Recognition of a peptidase A2 domain by an antibody Fv

A glutamate projected from a short helix of the target, a peptidase A2 domain-containing protein, with lysines nearby on either side. Over this patch of mixed charge sat an antibody Fv. The structures and binding effects described here came from computational prediction, and none was measured.

Target sequence: MPSVTINSSDLEKEGPILEVQFLISSDLEKKYIEEKKAIPEPITVKSLIDTGASACVIKKEIPEALGLKPTGVTKINTPSSKDHECYHYFMRMLIPSHGLIYEGPFISAPLEGQEISSLIGRDVLKNGILIYIGYMNQFTFSLF

Starting Fv: VH: QITLKESGPTLVKPTQTLTLTCTFSGFDLGFNLIIVSWIRQPPGKALEWLASILGKTNKTYNPSLKSRLTVTKDTSKNQVVLTMTNMDPVDTATYYCARVLYNEFQYWGQGTLVTVSS VL: DIQMTQSPSSLSTSVGDRVTITCRASQDISEYLAWYQQKPGKAPKLLIYDADILESGVASRFSGSGSGTDFTFTISSLQPEDVATYFCQQDLGKYWTFGQGTKLEIK

Folding the sequences together gives this model.
């Protein structure tokens, strides 16, 4: 069970951020290898651990840069209530600090804060532990 | 609404270096993960892909032209810049910048005609 | 590199006619082919990707087919606004190449 404690320069302002890498799905990668199609390089972004998000969210520019078309449409509830239709994409997220890969649907939505390109939601968090140590500007994230 | 616009000289002498600028409107290039490409079209001929850039370091060049091409991103000006050295009359073409989505050229600039002659 | 060869180089036909344009790749490119429309003095517009999938907002009279090395682009009933040059583009590798184009005119 990987568990990592991360120091933040300003945890209140930044929130608990991880560096993650996005990749095309494992099935699509196998298809591209067989067809000798060029495989896109992984895309490294900052992801916010967000207990308020029911599912993982990404900026649409991530799957667009990977050459991925939407796999469906999902409606999600947000505090802003502006989400009527959200496209989703089947892909992999690598969390290098934990050596873990999450493969599944990701929902594209607009994200505030131009440093953050992804949210890690409760669909991932249900399998882990988040310890937020605000007065020390630290958090510990563990995934099973 | 996202738009792209090419700018630069319309007349260049042989051996000179061409510098073209693609200016984005409708989003901030510094914080978006987009692929920007340069493509040219000589009069009456096929399109030719020149170069692509994603981020600061992920650059790809047409192998036949690689030694003459440099693509860079200037996030402070919201621009992508193409430099092509040692221009020759055969390089006369309309030069486009384009945004790549899903491995296709989805949004194109209007194009700028560059004539190379003495 | 992957060479793309289109046929015919030009075509003149009547409104309402069916138009067929072909594209041949120099090697197997599977389904990784796109079709573009370019009107005079304008930038190209994507019509079809992955050989047979219509881009959003493109009229249903446009279609594509094929795989491997041989591909076909069809306009089921030519309209006056379809006067343009059409070209294919391979999307197999990261070094994109284009067909030379087919100029379509109305008699």
């Amino acid at each position: 069970m990987p568990s990592v404690t991360i120091n933040s320069s300003d945890l209140e302002k930044e929130g608990p951020i991880l560096e993650v890498q996005f990749l095309i799905s494992s099935d699509l990668e196998k298809k591209y290898i067989e067809e000798k199609k060029a495989i896109p390089e992984p895309i490294t972004v900052k992801s916010l651990i967000d207990t308020g998000a029911s599912a993982c969210v990404i900026k649409k520019e991530i799957p667009e840069a990977l050459g991925l078309k939407p796999t469906g449409v999902t409606k999600i509830n947000t505090p802003s209530s502006k989400d009527h239709e959200c496209y989703h994409y089947f892909m992999r997220m690598l969390i290098p600090s934990h050596g873990l890969i999450y493969e599944g649907p990701f929902i594209s939505a607009p994200l505030e804060g131009q440093e953050i390109s992804s949210l890690i939601g409760r669909d991932v968090l249900k399998n882990g532990i988040l310890i937020y140590i605000g007065y020390m500007n630290q958090f510990t994230f563990s995934l099973f | 609404q996202i738009t792209l616009k090419e700018s630069g000289p319309t007349l260049v002498k042989p051996t000179q270096t061409l510098t073209l600028t693609c200016t984005f409107s409708g989003f901030d290039l510094g914080f978006n993960l987009i692929i920007v490409s340069w493509i040219r079209q000589p009069p009456g001929k096929a399109l030719e892909w020149l170069a692509s850039i994603l981020g600061k370091t992920n650059k790809t060049y047409n192998p036949s032209l690689k030694s003459r091409l440099t693509v860079t991103k200037d996030t402070s000006k919201n621009q992508v810049v193409l430099t092509m050295t040692n221009m020759d009359p055969v390089d006369t073409a309309t030069y486009y910048c384009a945004r790549v989505l899903y491995n296709e050229f989805q949004y194109w600039g209007q194009g700028t005609l560059v004539t190379v002659s003495s | 590199d992957i060479q793309m060869t289109q046929s015919p180089s030009s075509l003149s036909t009547s409104v309402g006619d069916r138009v067929t344009i072909t594209c041949r790749a120099s090697q197997d490119i599977s389904e990784y082919l796109a079709w573009y429309q370019q009107k005079p003095g304008k930038a190209p517009k994507l019509l079809i990707y992955d050989a047979d999938i219509l881009e959003s907002g493109v009229a249903s009279r446009f279609s594509g087919s094929g795989s491997g090395t041989d591909f076909t682009f069809t306009i089921s009933s030519l309209q006056p606004e379809d006067v343009a040059t059409y070209f294919c583009q391979q999307d197999l590798g990261k070094y994109w190449t284009f067909g030379q184009g087919t100029k379509l005119e109305i008699k």

Antibody residues carry H: or L: for the heavy or light chain, and target residues have no prefix. Numbering is sequential along each chain. Each candidate was made from, and compared with, the best design so far, called the parent sequence.

The first candidate was H:Ile35Lys + H:Asn58Gln + L:Leu92Phe. H:Ile35 had grazed Ala65, H:Asn58 had hydrogen-bonded to Glu41, and L:Leu92 had rested against Lys36 and Lys37, its backbone bonded to that of Ala38. Grafting these mutations onto the starting Fv improved its predicted grip, and all were kept. H:Gln58 bonded to the backbone of Pro42, L:Phe92 extended its packing to Glu35, and H:Lys35 remained marginal. Either new contact might have helped, but this comparison could not separate them.

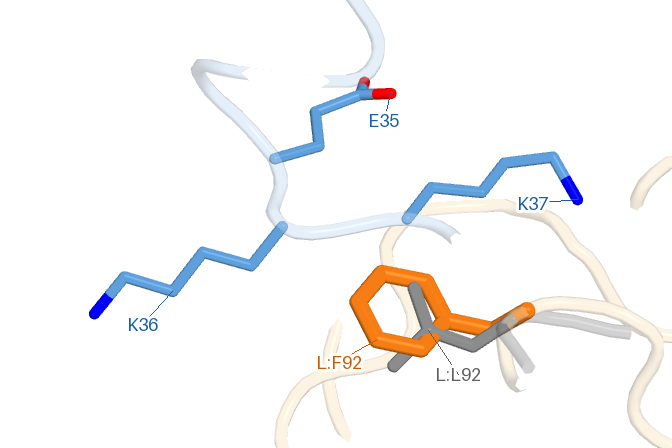
L:Leu92Phe is shown with the old side chain in gray, the new one in orange, and target Glu35, Lys36 and Lys37 in blue. Dashes in these pictures mark polar contacts in a single prediction; the description keeps to bonds found in a majority of the models.

H:Gln58Asn reverted the CDR-H2 residue bonded to Pro42. This variant showed poorer predicted binding and was dropped. Asparagine only brushed Pro42 and Thr44, suggesting that glutamine's extra methylene let the amide reach the target backbone.

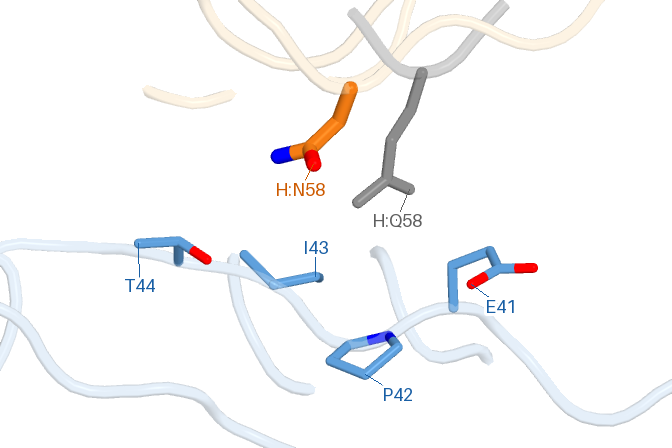
H:Gln58Asn is shown beside Glu41, Pro42, Ile43 and Thr44.

H:Tyr102Leu replaced a CDR-H3 ring lying against Glu64, Leu68 and Lys69. In the calculations it appeared to compromise binding severely, and tyrosine stayed. The Fv could no longer be placed reliably, leaving no contacts to interpret. Leucine's branched shape may have fitted this spot poorly.

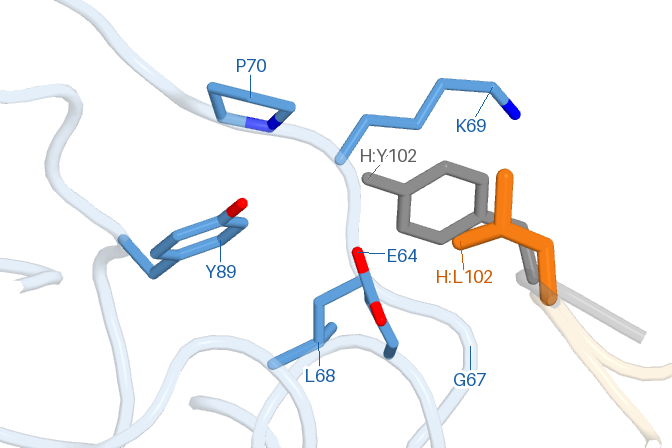
H:Tyr102Leu is shown among Glu64, Leu68, Lys69 and Tyr89.

H:Leu33Trp + H:Ile34Arg + L:Phe92Gly changed residues that touched Ile62, Glu61 and the stretch from Glu35 to Lys37, respectively. The combination seemed to hurt predicted binding greatly and was discarded. No dependable arrangement of the complex emerged. Crowding in CDR-H1 and lost packing in CDR-L3 were both plausible, but no single mutation could be blamed.

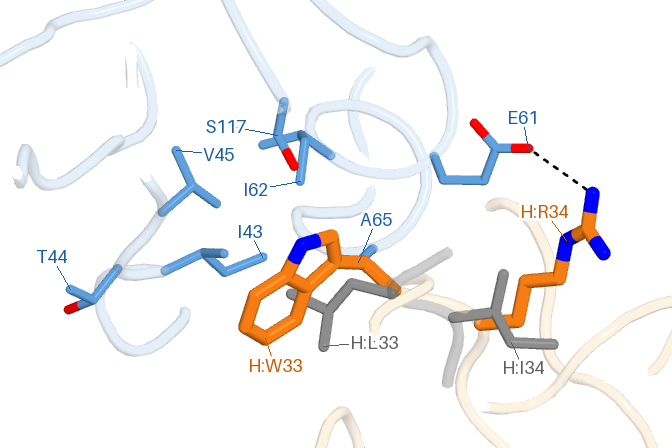
H:Leu33Trp and H:Ile34Arg are shown near Ile43, Val45, Glu61 and Ile62.

H:Leu29Asp altered a CDR-H1 residue that had no lasting contact with the target. Adding it to the parent sequence tightened the modelled grip, and it was carried forward. The aspartate formed a salt bridge with Lys59, while H:Leu33 gained contact with Glu61 and H:Phe31 lost a backbone hydrogen bond to Lys59. The new charge pair probably outweighed that loss.

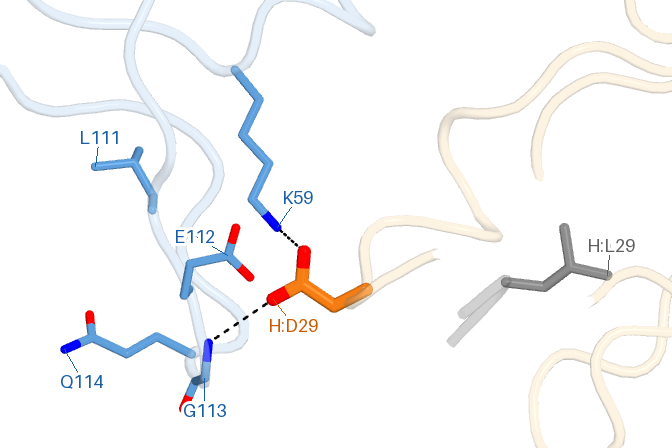
H:Leu29Asp is shown near Lys59 and Leu111 through Gln114, with the old binder superimposed on the new pose.

H:Leu101Ile exchanged isomers at a CDR-H3 position resting on Glu64. The variant showed better computed binding and became the parent sequence. Isoleucine lay against the same glutamate, so the contacts did not explain the gain. Branching nearer the backbone may have steadied the loop.

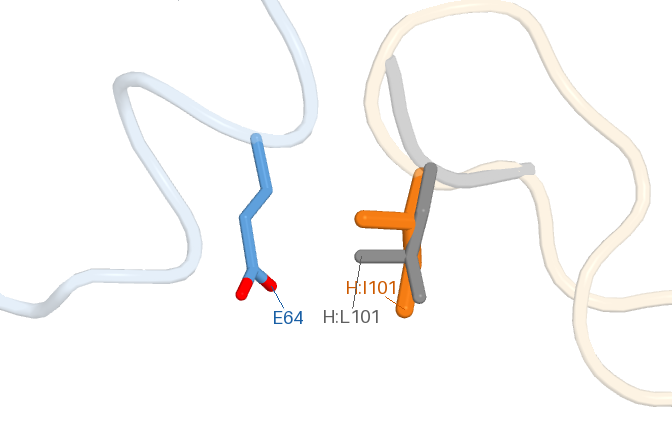
H:Leu101Ile is shown against Glu64.

H:Lys35Ile restored the original residue where lysine had skimmed Ala65. According to the prediction it appeared neutral, and lysine remained. Isoleucine sat more closely against Ala65 without evident benefit, suggesting that this position had contributed little to the first candidate's gain.

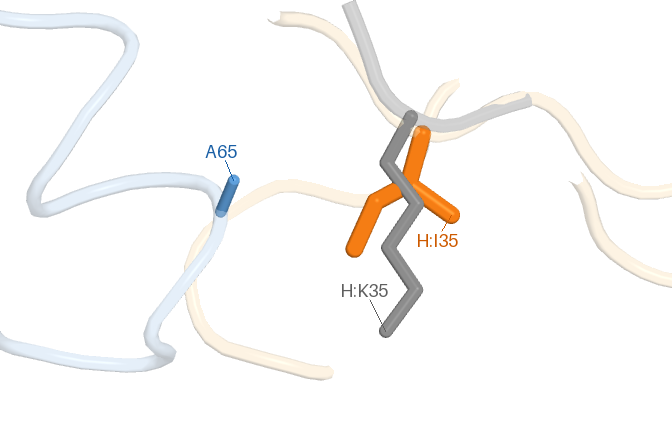
H:Lys35Ile is shown beside Ala65.

L:Lys94Arg changed a CDR-L3 residue in glancing contact with Ala38. It seemed not to matter for predicted binding and was not adopted. Arginine was equally peripheral, presumably because it offered the same charge and found no new partner.

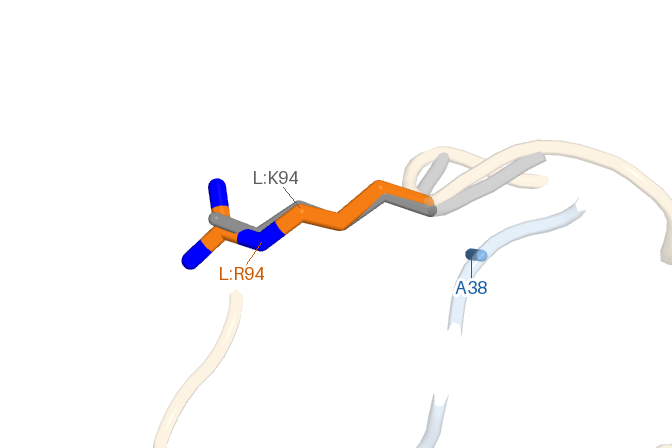
L:Lys94Arg is shown beside Ala38.

Next came H:Ile34Asn + H:Leu54Val + H:Asn103Thr. H:Leu54 had nestled against Ile43 and Ala65, whereas H:Ile34 had only grazed Glu61, as H:Asn103 had Lys37 and Gly67. Introducing the set greatly loosened the predicted grip, and it was rejected. H:Val54 kept Ala65 but lost Ile43, the other new residues stayed marginal, and a salt bridge between L:Asp50 and Lys69 disappeared. Contacts gained elsewhere, with Val45 and Lys37, evidently did not compensate. Thinner hydrophobic packing was one possible cause, though the mutations were not tried separately.

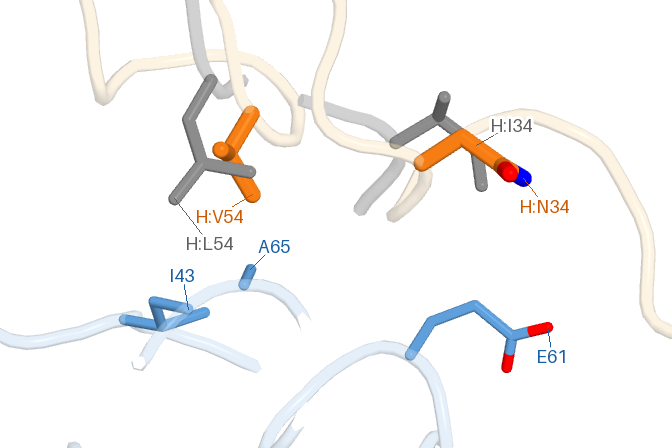
H:Leu54Val and H:Ile34Asn are shown with Ile43, Glu61 and Ala65.

H:Leu33Tyr enlarged a side chain seated against Lys59, Glu61 and Ile62. This variant showed weaker modelled binding, so leucine was retained. Tyrosine still met Ile62 but traded the other partners for Ile43, Val45 and Ser117. The ring may have been too large for leucine's seat, and its new packing was apparently a poor substitute.

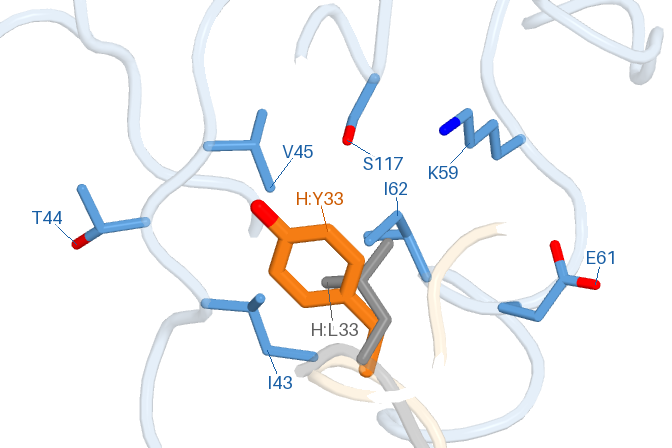
H:Leu33Tyr is shown among Ile43, Val45, Lys59, Glu61, Ile62 and Ser117.

L:Tyr32Pro removed a CDR-L1 side chain that leaned on the target's own Tyr32, Glu35 and Lys37 and hydrogen-bonded to Glu35. As computed, it appeared to impair binding badly and was set aside. Proline retained only Lys37. Nearby, L:Ser30 lost its hydrogen bond to Glu35 and L:Glu31 its salt bridge with Lys31. Besides lacking the aromatic ring and hydroxyl, proline had probably distorted the loop.

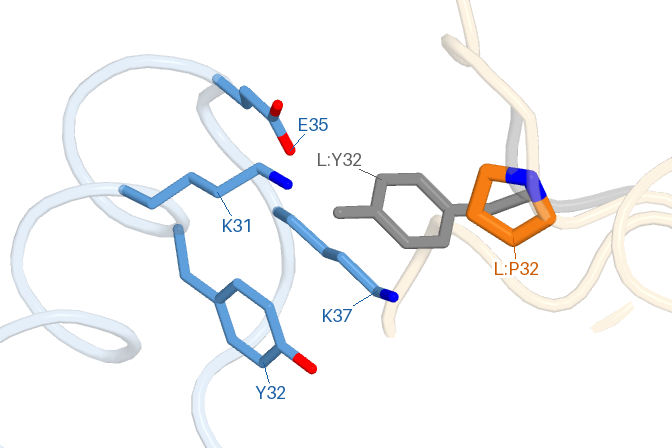
L:Tyr32Pro is shown facing target Lys31, Tyr32, Glu35 and Lys37.

H:Gly30Asp added a side chain where glycine had scarcely reached Lys59. It seemed to help predicted binding and entered the parent sequence. H:Asp30 lay against Lys59, formed a salt bridge with it and made a backbone hydrogen bond to Glu61. H:Asp29 switched its bridge to Lys60, coming close to the like-charged Glu61. Giving each lysine its own carboxylate probably more than repaid that repulsion.

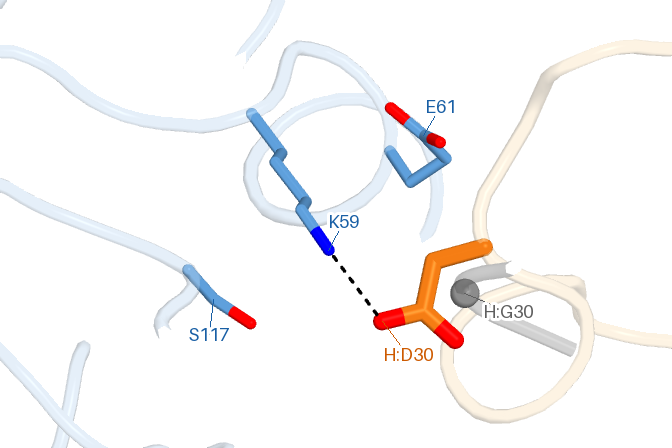
H:Gly30Asp is shown with Lys59, Glu61 and Ser117.

L:Phe92Gln put an amide in place of the ring covering Glu35, Lys36 and Lys37. Grafting it onto the parent sequence left the expected grip about the same, and phenylalanine stayed. Glutamine preserved the packing against both lysines and the backbone bond to Ala38, and it hydrogen-bonded to the backbone of Glu35. L:Asp91 gained a salt bridge with Lys37 as L:Ser30 lost its bond to Glu35. These exchanges may have cancelled out.

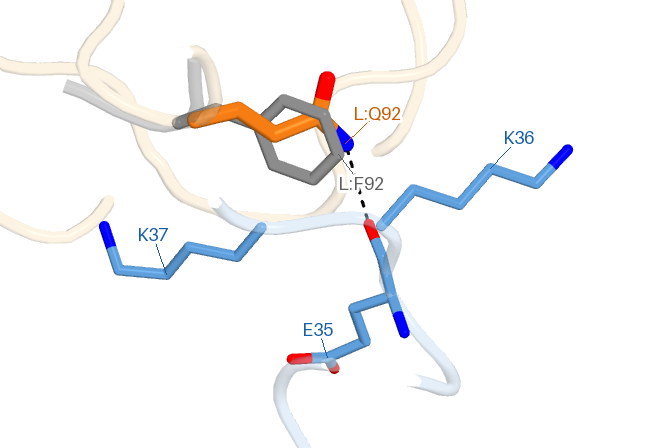
L:Phe92Gln is shown beside Glu35, Lys36 and Lys37.

L:Gly93Ser modified a residue that lightly touched Ala38. The variant showed essentially unchanged predicted binding and was not kept. Serine engaged Ala38 no further, and the bond from L:Ser30 to Glu35 was lost. There appeared to be room for a small side chain but little for it to do.

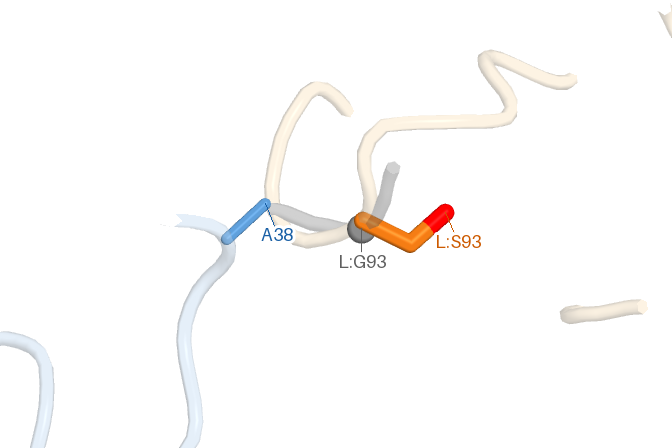
L:Gly93Ser is shown near Ala38.

H:Asp29Ser + L:Ser30Asp + L:Asp50Lys altered charges on both chains. H:Asp29 had paired with Lys60, L:Ser30 had hydrogen-bonded to Glu35, and L:Asp50 had paired with Lys69. In the model the set appeared to compromise binding, and it was dropped. H:Ser29 bonded to Glu61 instead, L:Asp30 faced the like charge of Glu35, and L:Lys50 found no stable partner. Hydrogen bonds from H:Asp30 to Glu61 and H:Tyr102 to Tyr89 also vanished. Poorer charge matching was the likely cause, although each mutation's share was unknown.

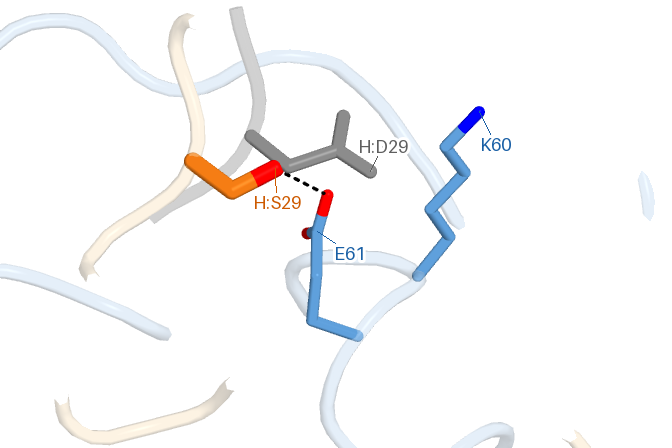
H:Asp29Ser is shown with Lys60 and Glu61.

H:Tyr102Ala trimmed away the ring that contacted Glu64, Gly67, Leu68 and Lys69 and hydrogen-bonded to Tyr89. It seemed to make little difference to predicted binding, and the parent sequence stood. Alanine kept the bond between its backbone and that of Glu64 and still touched Gly67 and Lys69, although L:Asp50 lost its bridge to Lys69. Set beside the leucine result, this suggested that an undisturbed backbone mattered more than the ring, and that an ill-fitting side chain could cost more than a minimal one.

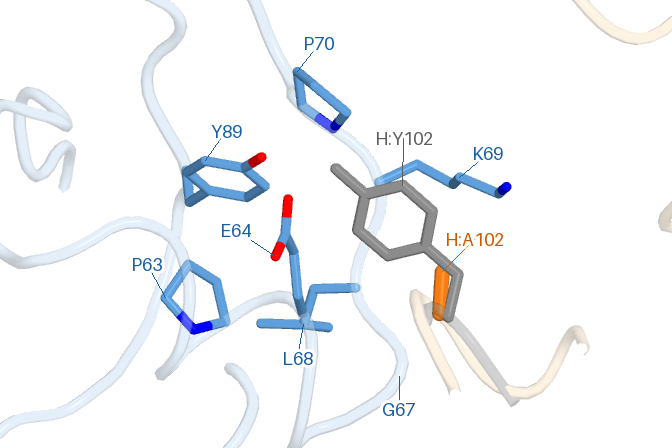
H:Tyr102Ala is shown among Glu64, Gly67, Leu68, Lys69 and Tyr89.

L:Phe92Arg placed a positive charge where the ring had lain along Glu35, Lys36 and Lys37. Introducing it left the computed grip much as it was, and it was not adopted. Arginine rested against both lysines, bonded to the backbone of Lys36 and preserved the backbone link to Ala38. L:Asp91 gained a bridge to Lys37, while CDR-L1 gave up some contact. Like glutamine, arginine probably supplied enough packing through its methylene groups to stand in for the ring.

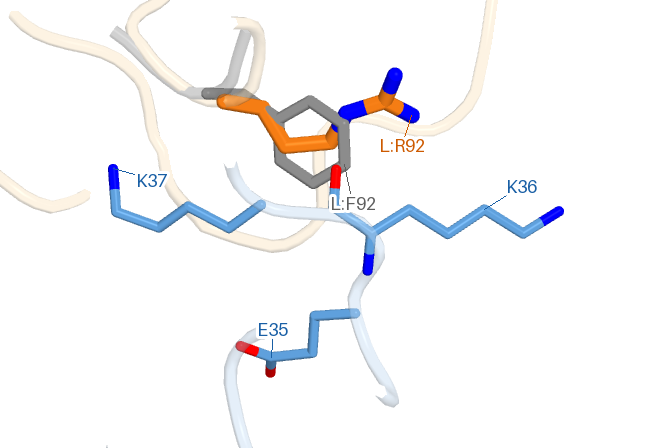
L:Phe92Arg is shown beside Glu35, Lys36 and Lys37.

The best design overall carried H:Leu29Asp + H:Gly30Asp + H:Ile35Lys + H:Asn58Gln + H:Leu101Ile + L:Leu92Phe. It was predicted to bind far better than the starting Fv, and its interface was modelled with confidence.

Final Fv: VH: QITLKESGPTLVKPTQTLTLTCTFSGFDDDFNLIKVSWIRQPPGKALEWLASILGKTQKTYNPSLKSRLTVTKDTSKNQVVLTMTNMDPVDTATYYCARVIYNEFQYWGQGTLVTVSS VL: DIQMTQSPSSLSTSVGDRVTITCRASQDISEYLAWYQQKPGKAPKLLIYDADILESGVASRFSGSGSGTDFTFTISSLQPEDVATYFCQQDFGKYWTFGQGTKLEIK

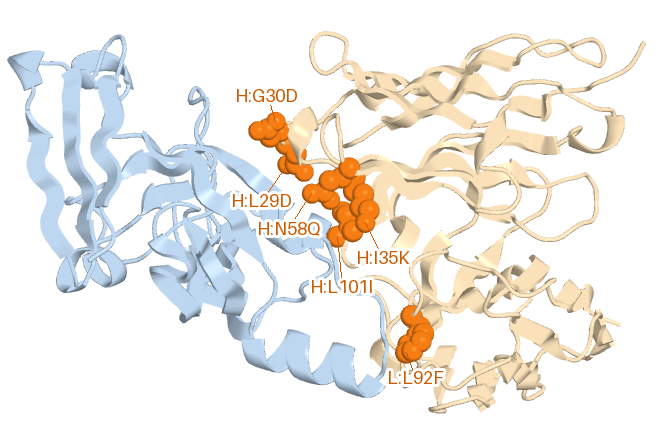
The whole final complex is shown with the target in pale blue, the binder in pale orange, and side chains that differ from the start as orange spheres.

Against this target, the predictions favored carboxylates at H:29 and H:30 to meet Lys60 and Lys59, an amide at H:58 long enough to reach the backbone of Pro42, and isoleucine over leucine at H:101 against Glu64. They preferred leucine to tyrosine at H:33, and tyrosine to proline at L:32 beside Glu35. Leucine at H:54 was supported only by a combined change. Salt bridges from H:Arg99 to Glu64 and H:Glu104 to Lys69 were present in both the starting and final designs, but neither residue was varied.

Where the binder paired backbone with backbone, the predictions allowed some freedom: phenylalanine, glutamine or arginine at L:92, and tyrosine or alanine at H:102. The changes tried alone at H:35, L:93 and L:94 made little difference. The predictions argued against leucine at H:102, proline at L:32 and a bulky ring at H:33 and, less certainly, against removing acids that faced the target's lysines or adding one beside Glu35.